# Editing an antibody Fv against a C_GCAxxG_C_C family protein

The surface in question belongs to a C_GCAxxG_C_C family protein from Bacillota. It brings together a helix and loop near the N-terminus with two helices near the C-terminus and the glycine-rich loop between them. The binder is an antibody Fv, with VH and VL each numbered sequentially rather than by an antibody convention. None of these binders has been made or assayed, so every structure and binding effect is a prediction.

Target: MDLAKRVYYYMPDDKAVNQKNRGMFNCSEAMLRAINDKYNLNISEDAKVQMAAFGGGFFMGDACGLLVGGYAGLAHMYTPKTSPMANDKLKTVCREWYLRFNNNFDTVACNKMKPLTGGCSGHPMQAAKIFEKLVNDVGYQVGD

Starting design: VH: QVQLKESGPGLVAPSQSLSITCTVSGFSLTSFAVNWVRQPPGKGLEWLGMINDEGYTAYNSALKSRLSISKDNSKSQVFLKMNSLHTDDTARYYCARESKIGEVYWGQGTTLTVSS VL: DIQMTQSPASLSASVGETVTITCRASGNKNDNVAWYQQKQGKSPQLLVYYADLLEDGVPSRFSGSGSGTQYSLKINSLQPEDFGSYYCQHSFRLPSTFGGGTKLEIK

Folding the sequences together gives this model.
């Protein structure tokens, strides 16, 4: 299943259905949860819940929560368990994620992205497509 | 099930104003954006504007000075108003609901003829 | 505003052929491009969204591709029910715009 469709599962249009069944996930948490499902990362619930603090650009309109959720996902994917410090691959992939995100949206700032499109309704799907293409270009093997 | 239905005056004289109502069912206007699109006879589709779940509006740049979109969430209605009509505004007018996953539901459209 | 230049304006093809319709965007920042089919006298129907995601229920002979400023809709093994008009639409930035359309006629 495409990552974009997985992000939609966590941020559906029908807010009342999401609230009733599972609660509303912000963009940062939704992004990480979708990445976790797509790539079988086995991220703990506690780690995923921490992303709630990164929505709405840190609640200040700063860095987009989708960008931050992607960073957290990349950390789980490209940080070797035997050598988590000094991880040049993680740095390279995160820089590329930032650059592709910024090129696509002209900014990383939540408060600057929203006025360009009249809200964020399409941003989760687009961010997911960018992320998935990046991972396909770089390559990912479970347990790397 | 998701449905949208446009209703309007059908025939309007030049320089007058248009008011078209989009009545929706099967979804809440507090959860989805609604777009307005028109199509002149034998021609292509033209995006007119939108109103999102929070009430933010945006308009086609060439028509912005003549357009107004509003809604009544409790009545499940979206309103398109256009002032200073020309014969070139003759078209079929649609409302459409858009989702984040690209699902788009269209009304059947209503025809407006601008003629003396 | 981002403009969508769609080509060709009309196209004739036989059943079983493969056809490609293209759209070029005047600005290029994302892949929020949709493709619609419109049959005579009917409302448009979504085929593809986000450039290459196929809408549920659309036959797999339809596919979208492209990024940046170039986008394509491909119809493999053309069927009689595929004739009609096709439109691309950009939705990354407000205002959204449609391409000029392509009328696909079956020989």
């Amino acid at each position: 299943m495409d990552l974009a469709k997985r992000v939609y599962y966590y941020m559906p249009d029908d807010k009342a259905v999401n609230q009733k069944n599972r609660g509303m996930f912000n963009c940062s948490e939704a992004m990480l949860r979708a990445i976790n499902d797509k790539y079988n990362l086995n991220i703990s619930e506690d780690a995923k819940v921490q992303m709630a603090a990164f929505g709405g650009g840190f609640f200040m309109g700063d860095a987009c929560g989708l960008l931050v959720g992607g960073y957290a996902g990349l950390a789980h994917m490209y940080t070797p368990k035997t050598s988590p410090m000094a991880n040049d691959k993680l740095k390279t992939v995160c820089r590329e994620w930032y650059l592709r995100f910024n090129n696509n949206f002209d900014t990383v700032a939540c408060n600057k992205m929203k006025p360009l499109t009249g809200g964020c309704s399409g941003h989760p799907m687009q961010a997911a497509k960018i992320f998935e293409k990046l991972v396909n270009d770089v390559g990912y093997q479970v347990g790397d | 099930q998701v449905q949208l239905k446009e209703s309007g005056p059908g025939l309007v004289a030049p320089s007058q104003s248009l008011s078209i109502t989009c009545t929706v069912s099967g979804f809440s206007l507090t959860s989805f954006a609604v777009n307005w699109v028109r199509q002149p006879p034998g021609k292509g589709l033209e995006w007119l504007g939108m109103i999102n779940d929070e009430g933010y509006t945006a308009y086609n740049s060439a028509l912005k000075s003549r357009l107004s979109i509003s809604k009544d969430n409790s009545k499940s209605q979206v309103f398109l108003k256009m002032n200073s009509l020309h014969t070139d505004d003759t078209a079929r007018y649609y409302c459409a609901r858009e989702s984040k996953i690209g699902e788009v539901y269209w009304g059947q459209g209503t025809t407006l003829t601008v003629s003396s | 505003d981002i403009q969508m230049t769609q080509s060709p304006a009309s196209l004739s093809a036989s059943v079983g052929e493969t056809v490609t319709i293209t759209c070029r965007a005047s600005g290029n920042k994302n892949d929020n491009v949709a493709w619609y089919q419109q049959k005579q006298g009917k409302s448009p129907q979504l085929l593809v969204y986000y450039a290459d995601l196929l809408e549920d229920g659309v036959p797999s002979r339809f596919s979208g591709s492209g990024s940046g400023t170039q986008y394509s809709l491909k119809i493999n093994s053309l069927q009689p029910e595929d004739f009609g008009s096709y439109y691309c639409q950009h939705s990354f930035r407000l205002p959204s715009t449609f391409g000029g359309g392509t009328k696909l006629e079956i020989k």

Each variant is built on the running best and compared with it.

## VH S99I with VL N30T and R93Q

Predicted affinity decreases with VH S99I in CDR-H3, VL N30T in CDR-L1 and VL R93Q in CDR-L3. Neither this variant nor the starting design docks convincingly, so there are no reliable contacts to explain the difference. The starting design remains the running best.

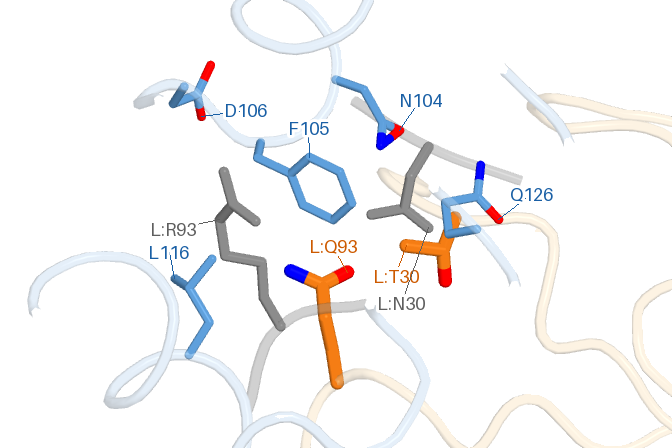
VL R93Q and N30T, with old side chains in gray, new ones in orange, and target Asn104, Phe105, Asp106, Leu116 and Gln126 in blue. The close-ups each come from a single predicted structure, whose polar contacts are dashed; only those that persist from model to model count as bonds in the text.

## VH S99T

On its own, VH S99T is predicted to be damaging, and it is dropped. Threonine keeps the hydroxyl and adds a methyl branch next to the backbone. The position may dislike bulk, though with the pose still unsettled that is only a guess.

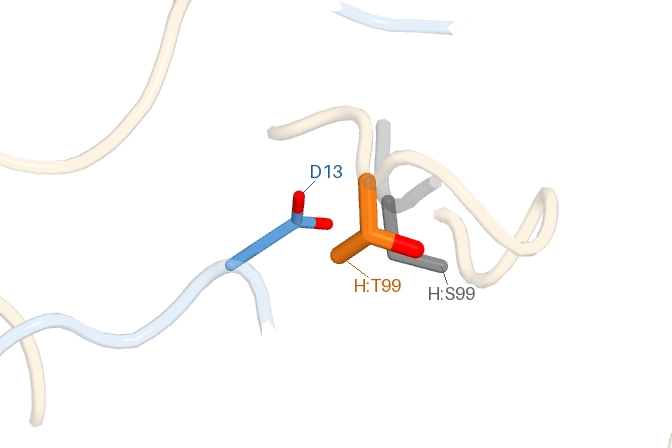
VH S99T with target Asp13.

## VH K100R with VL N30V and F92L

With VH K100R, VL N30V and VL F92L, predicted affinity increases, and this variant becomes the running best. A definite pose now emerges. In CDR-H3, VH Arg100 lies against target Tyr8, Asp13 and Ser121 and hydrogen-bonds to the backbone of Met11 and Pro12, while its own backbone bonds to Asp13.

In CDR-L3, VL Leu92 rests on target Thr117, Gly122 and Gln126, whereas VL Val30 makes no lasting contact. Arginine offers more hydrogen-bond donors than lysine, and leucine is more compact than phenylalanine. Either could matter, but the three edits cannot be credited separately.

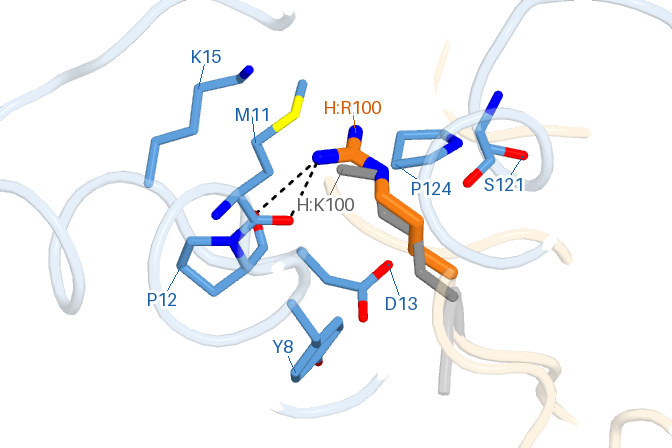
VH K100R with target Tyr8, Met11, Pro12, Asp13, Lys15, Ser121 and Pro124.

## VL D56N and L92D

Combining VL D56N in CDR-L2 with VL L92D is predicted to be severely damaging. The pose becomes unreliable and the pair is discarded. VL Asp56 has no steady contact to lose, so suspicion falls on position 92, where a carboxylate would be costly to bury against target Thr117, Gly122 and Gln126.

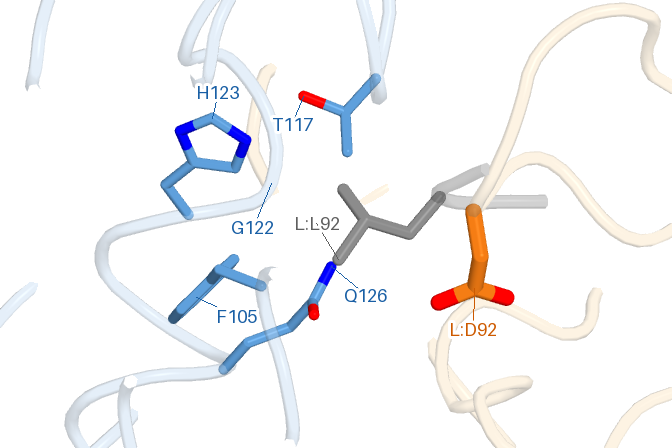
VL L92D with target Phe105, Thr117, Gly122, His123 and Gln126.

## VH R100Q

VH R100Q is predicted to be advantageous and enters the running best. Glutamine keeps the packing on target Tyr8, Asp13 and Ser121, the hydrogen bond to the Met11 backbone and its own backbone bond to Asp13. It gives up the bond to Pro12 but picks up packing on Met125. Evidently a positive charge is not essential here, and a neutral hydrogen-bond donor can serve.

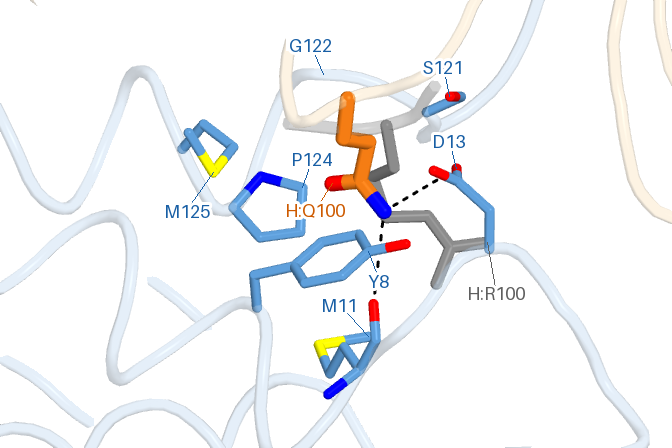
VH R100Q with target Tyr8, Met11, Asp13, Ser121, Gly122, Pro124 and Met125.

## VL V30N and L94Y

Predicted affinity decreases when VL V30N is paired with L94Y in CDR-L3, so neither is kept. VL Leu94 packs on target Thr117 and forms a backbone-to-backbone hydrogen bond with Leu116. Tyrosine loses that bond and only grazes Thr117, and VL Leu92 loses its packing too. VL Asn30 merely brushes target Asn104 and Gln126. The larger ring may be unseating CDR-L3.

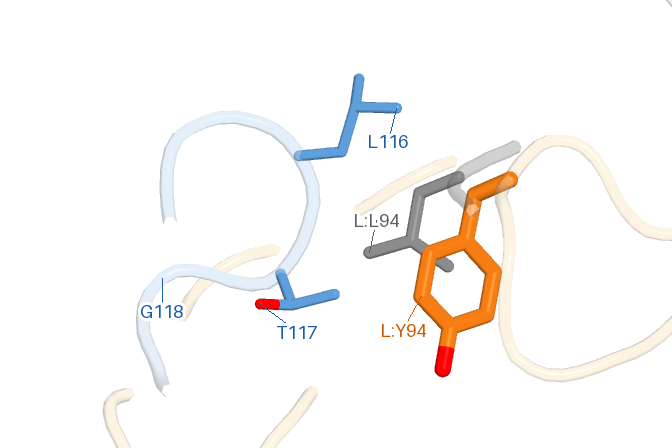
VL L94Y with target Leu116, Thr117 and Gly118.

## VH S99G and Q100R

VH S99G together with Q100R increases predicted affinity greatly, giving a new running best. Glycine surrenders the serine's hydrogen bond to target Asp13 and hardly touches the target. VH Arg100, however, now packs on target Tyr8, Met11, Asp13, Ser121 and Pro124, bonds to the backbone of Met11 and Ser121, and retains its own backbone bond to Asp13.

Elsewhere, VH Met50 meets target Gly118, VH Glu98 hydrogen-bonds to Ser121, and the VL Leu54 backbone bonds to Lys5. This variant differs from the earlier, less favored Arg100 running best only at VH position 99, which isolates glycine's contribution. Its small size or backbone freedom probably lets CDR-H3 seat better.

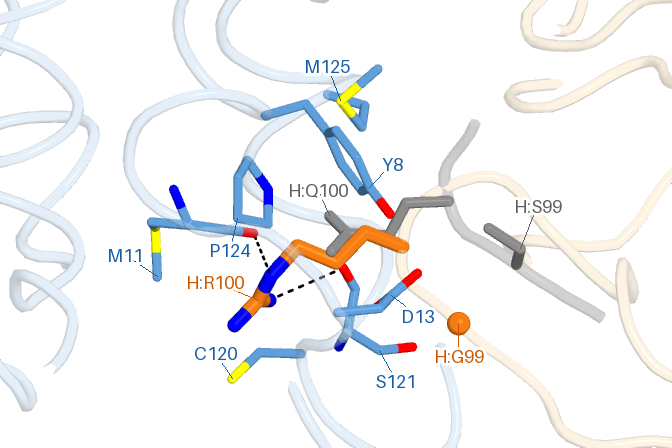
VH Q100R and S99G with target Tyr8, Met11, Asp13, Cys120, Ser121, Pro124 and Met125.

## VH S31D, F32L and E103L

VH S31D and F32L in CDR-H1, with E103L in CDR-H3, are predicted to be tolerated, leaving the running best as it is. VH Leu32 packs on target Asp13 as phenylalanine does, so the ring seems dispensable. Positions 31 and 103 make no steady contact before or after. VH Met50, Glu98 and Ile101 lose contacts with target Gly118, Ser121 and Met125, respectively, at no evident net cost.

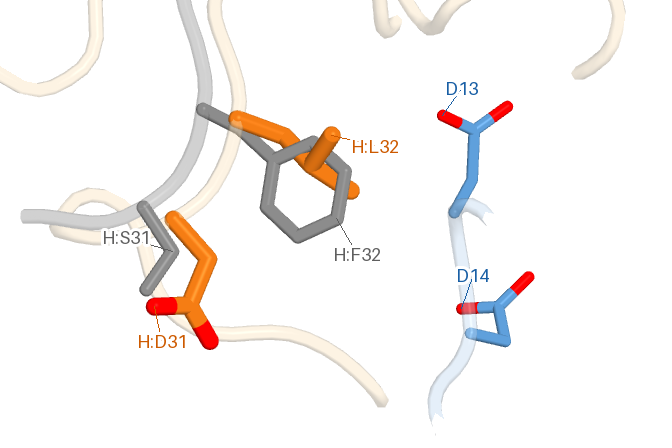
VH F32L and S31D with target Asp13 and Asp14.

## VH Y105F with VL Y49F and L92Y

Predicted affinity decreases sharply with VH Y105F, VL Y49F and VL L92Y, and the set is rejected. No dependable pose survives. In the running best, VH Tyr105 in CDR-H3 skims target Asp14 and framework VL Tyr49 packs on Met125; each edit there removes only a hydroxyl. A ring at VL position 92 may crowd the space leucine occupies, though that edit is not isolated.

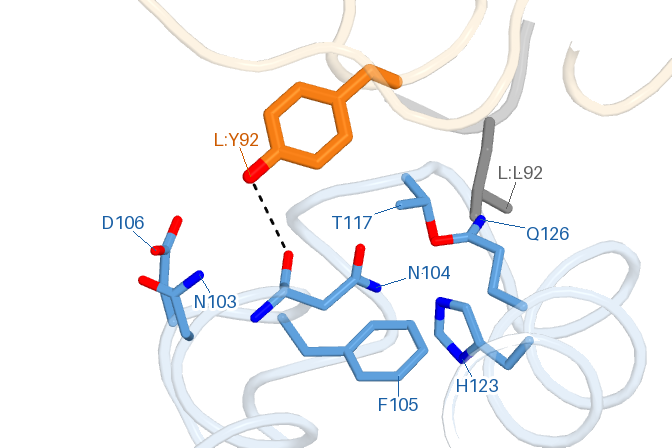
VL L92Y with target Asn103, Asn104, Phe105, Asp106, Thr117, His123 and Gln126.

## VH R100K with VL V30N

Restoring two starting residues, through VH R100K and VL V30N, is predicted to be highly damaging. The Fv no longer docks convincingly, and both edits are dropped. An earlier variant holds a pose with VL Asn30, making lysine the likelier cause. It keeps the charge, but its amine may be unable to bridge the target Met11 and Ser121 backbones as a broad guanidinium can.

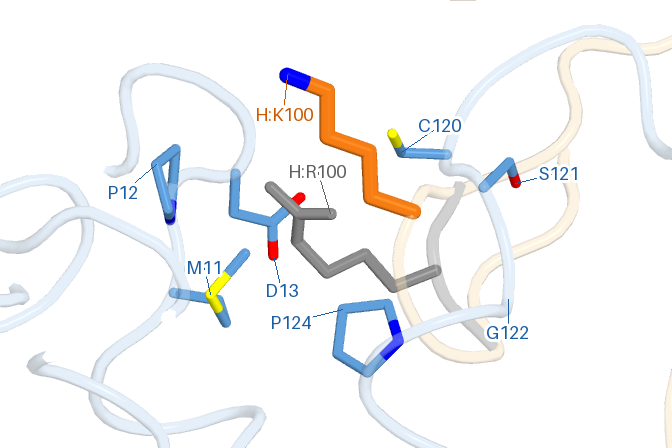
VH R100K with target Met11, Pro12, Asp13, Cys120, Ser121, Gly122 and Pro124.

## VH G99D

VH G99D alone brings a large decrease in predicted affinity, so glycine stays. The new carboxylate sits close to target Asp13. The salt bridge from VH Arg97 to target Asp14 disappears, as does the VL Leu54 backbone bond to Lys5. Charge repulsion, added to bulk where glycine has none, is the natural explanation.

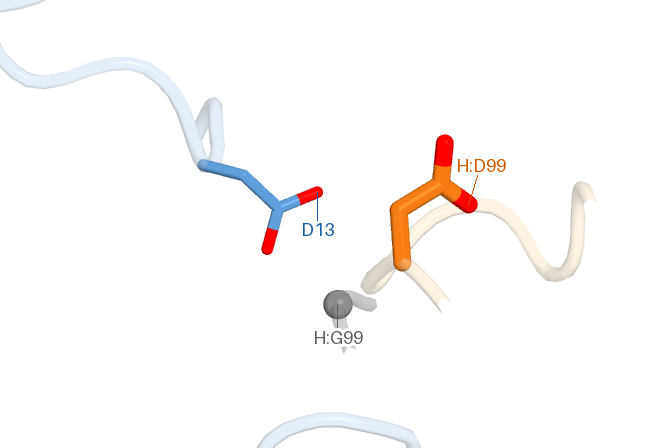
VH G99D with target Asp13.

## VH G99S and R100Y

The pair VH G99S and R100Y is predicted to be very damaging and is not carried forward. Serine makes no steady contact. Tyrosine packs on target Tyr8, Ser121 and Gly122 but reproduces none of arginine's hydrogen bonds. VL Asp31 also loses its bond to target Asn104, and VL Leu53 and Leu54 release Lys5. Packing alone seems insufficient at VH position 100, although losing the glycine probably contributes.

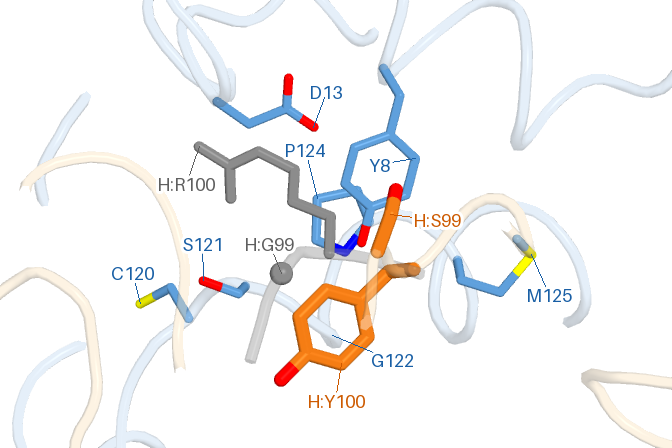
VH R100Y and G99S with target Tyr8, Asp13, Cys120, Ser121, Gly122, Pro124 and Met125.

## VH G99P and R100S with VL L53F

With VH G99P, VH R100S and VL L53F, predicted affinity decreases steeply, and the running best stands. The pose is again uncertain. Proline restricts the backbone, serine lacks arginine's reach, and phenylalanine enlarges a CDR-L2 residue that packs on target Asp2 and Lys5. Any of these could be responsible.

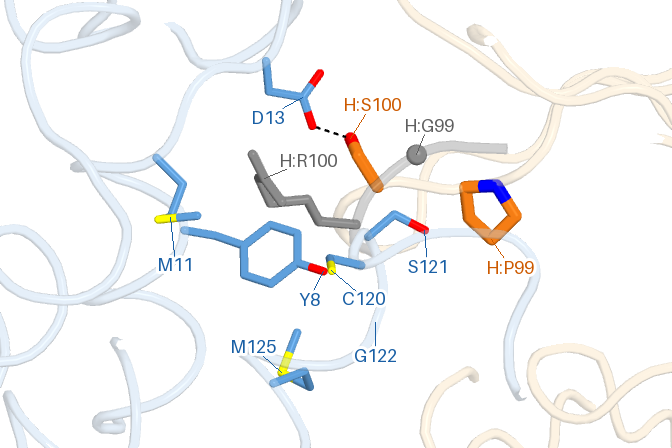
VH R100S and G99P with target Tyr8, Met11, Asp13, Cys120, Ser121, Gly122 and Met125.

## VL L54W and L92Q

VL L54W in CDR-L2 with L92Q is predicted to be damaging, and both are set aside. Tryptophan only brushes target Lys5, losing the backbone bond. Glutamine trades leucine's packing for a hydrogen bond to target Asn104.

New contacts appear, including a salt bridge from VL Glu55 to target Lys15. Meanwhile VH Glu98, VH Ile101 and VL Lys29 lose their contacts with target Ser121, Met125 and Asn103, respectively. The interface seems to shift, with the gains failing to repay the losses.

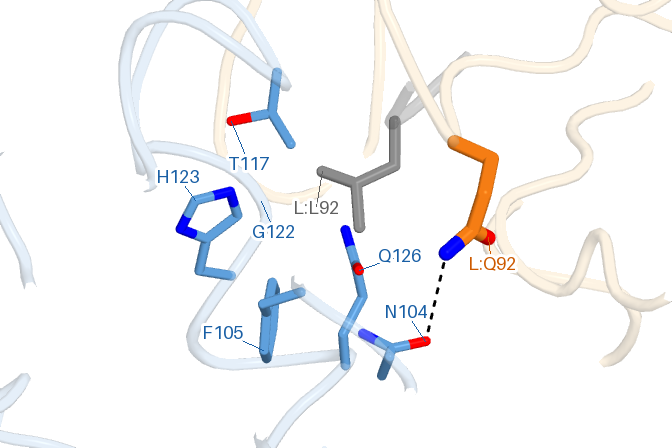
VL L92Q with target Asn104, Phe105, Thr117, Gly122, His123 and Gln126.

## VH R100S with VL L94V

A large decrease in predicted affinity follows VH R100S with VL L94V, so neither is adopted. Serine only skims target Asp13, Ser121 and Met125, apparently too short to replace arginine. Valine still packs on target Thr117 but loses the backbone bond to Leu116. VH Glu98 and VL Leu54 lose their hydrogen bonds as well, and a new salt bridge from VH Glu54 to target Lys114 does not compensate.

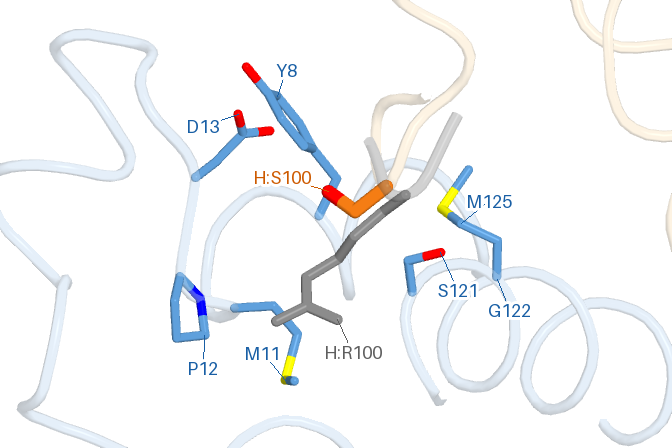
VH R100S with target Tyr8, Met11, Pro12, Asp13, Ser121, Gly122 and Met125.

## VL R93D and L94Y

Together, VL R93D and L94Y are predicted to be strongly damaging and are discarded. VL Arg93 forms a salt bridge with target Asp106 and bonds to the Asn104 backbone; aspartate does neither, as one might expect after reversing the charge. Tyrosine touches target Thr117 but again loses the bond to Leu116.

VH Met50, Asn52 and Tyr56 in CDR-H2 also lose contacts with target Gly118. New contacts from VH Arg100 to the target Cys120 backbone and from VL Val30 to Asn104 and Ile130 do not offset this.

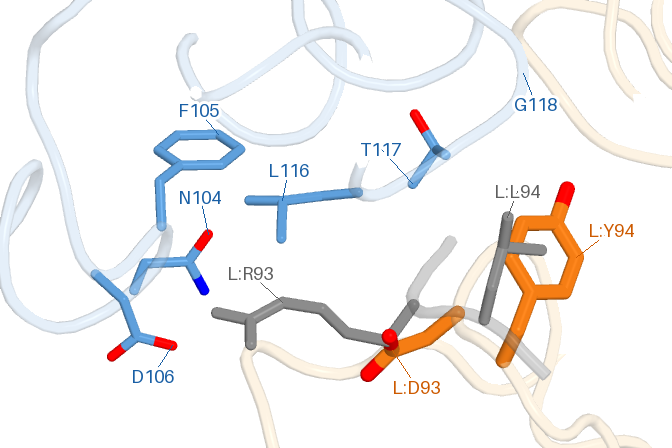
VL L94Y and R93D with target Asn104, Phe105, Asp106, Leu116, Thr117 and Gly118.

## VH S31D

By itself, VH S31D leaves predicted affinity essentially unchanged, and the running best keeps serine. Neither side chain engages the target steadily, which probably explains why the added charge matters so little.

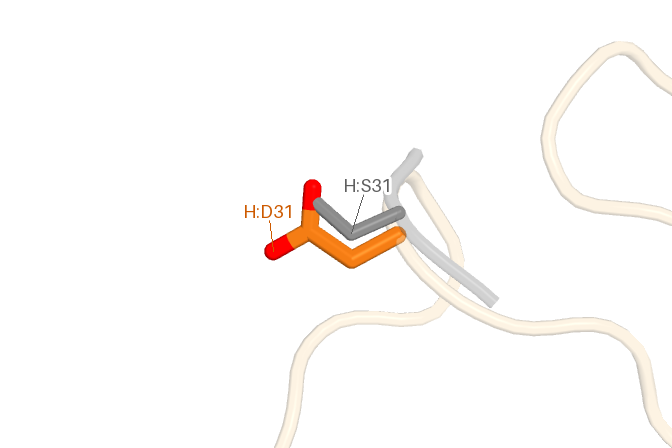
VH S31D, with no target residue near enough to draw.

## What this target wants from a binder

The overall best carries VH S99G and K100R with VL N30V and F92L. Its predicted affinity is far higher than the starting design's, though the modelled interface is only moderately confident.

Final design: VH: QVQLKESGPGLVAPSQSLSITCTVSGFSLTSFAVNWVRQPPGKGLEWLGMINDEGYTAYNSALKSRLSISKDNSKSQVFLKMNSLHTDDTARYYCAREGRIGEVYWGQGTTLTVSS VL: DIQMTQSPASLSASVGETVTITCRASGNKVDNVAWYQQKQGKSPQLLVYYADLLEDGVPSRFSGSGSGTQYSLKINSLQPEDFGSYYCQHSLRLPSTFGGGTKLEIK

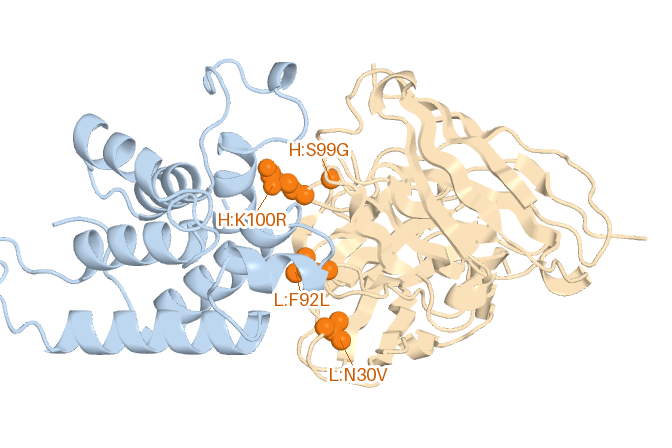
The final complex, with the target in pale blue, the binder in pale orange and side chains that differ from the start as orange spheres.

In CDR-H3, the predictions favor glycine at VH position 99, followed by a long hydrogen-bond donor that packs against target Tyr8 and reaches the Met11 backbone. Arginine does this in the best design. Glutamine outperforms it beside VH Ser99 but is untested beside glycine. Around them, VH Arg97 pairs with target Asp14, VH Glu98 bonds to Ser121, and VH Ile101 covers Tyr8 and Met125.

In CDR-L3, they favor medium-sized aliphatic side chains at VL positions 92 and 94 against target Thr117, with a positive VL Arg93 facing Asp106. These preferences rest on combined edits and are less certain. Further contacts, never edited directly, come from CDR-H2 on target Gly118, VL Tyr50 on Met125 and Gln126, and salt bridges from VL Lys29 to Asp106 and VL Asp52 to Lys129.

The clearest thing to avoid is an acid at VH position 99, next to target Asp13. The predictions also disfavor variants with lysine, serine or tyrosine at VH position 100, a ring or polar side chain at VL position 92, an acid at VL position 93, or edits that break the backbone bond between VL position 94 and target Leu116.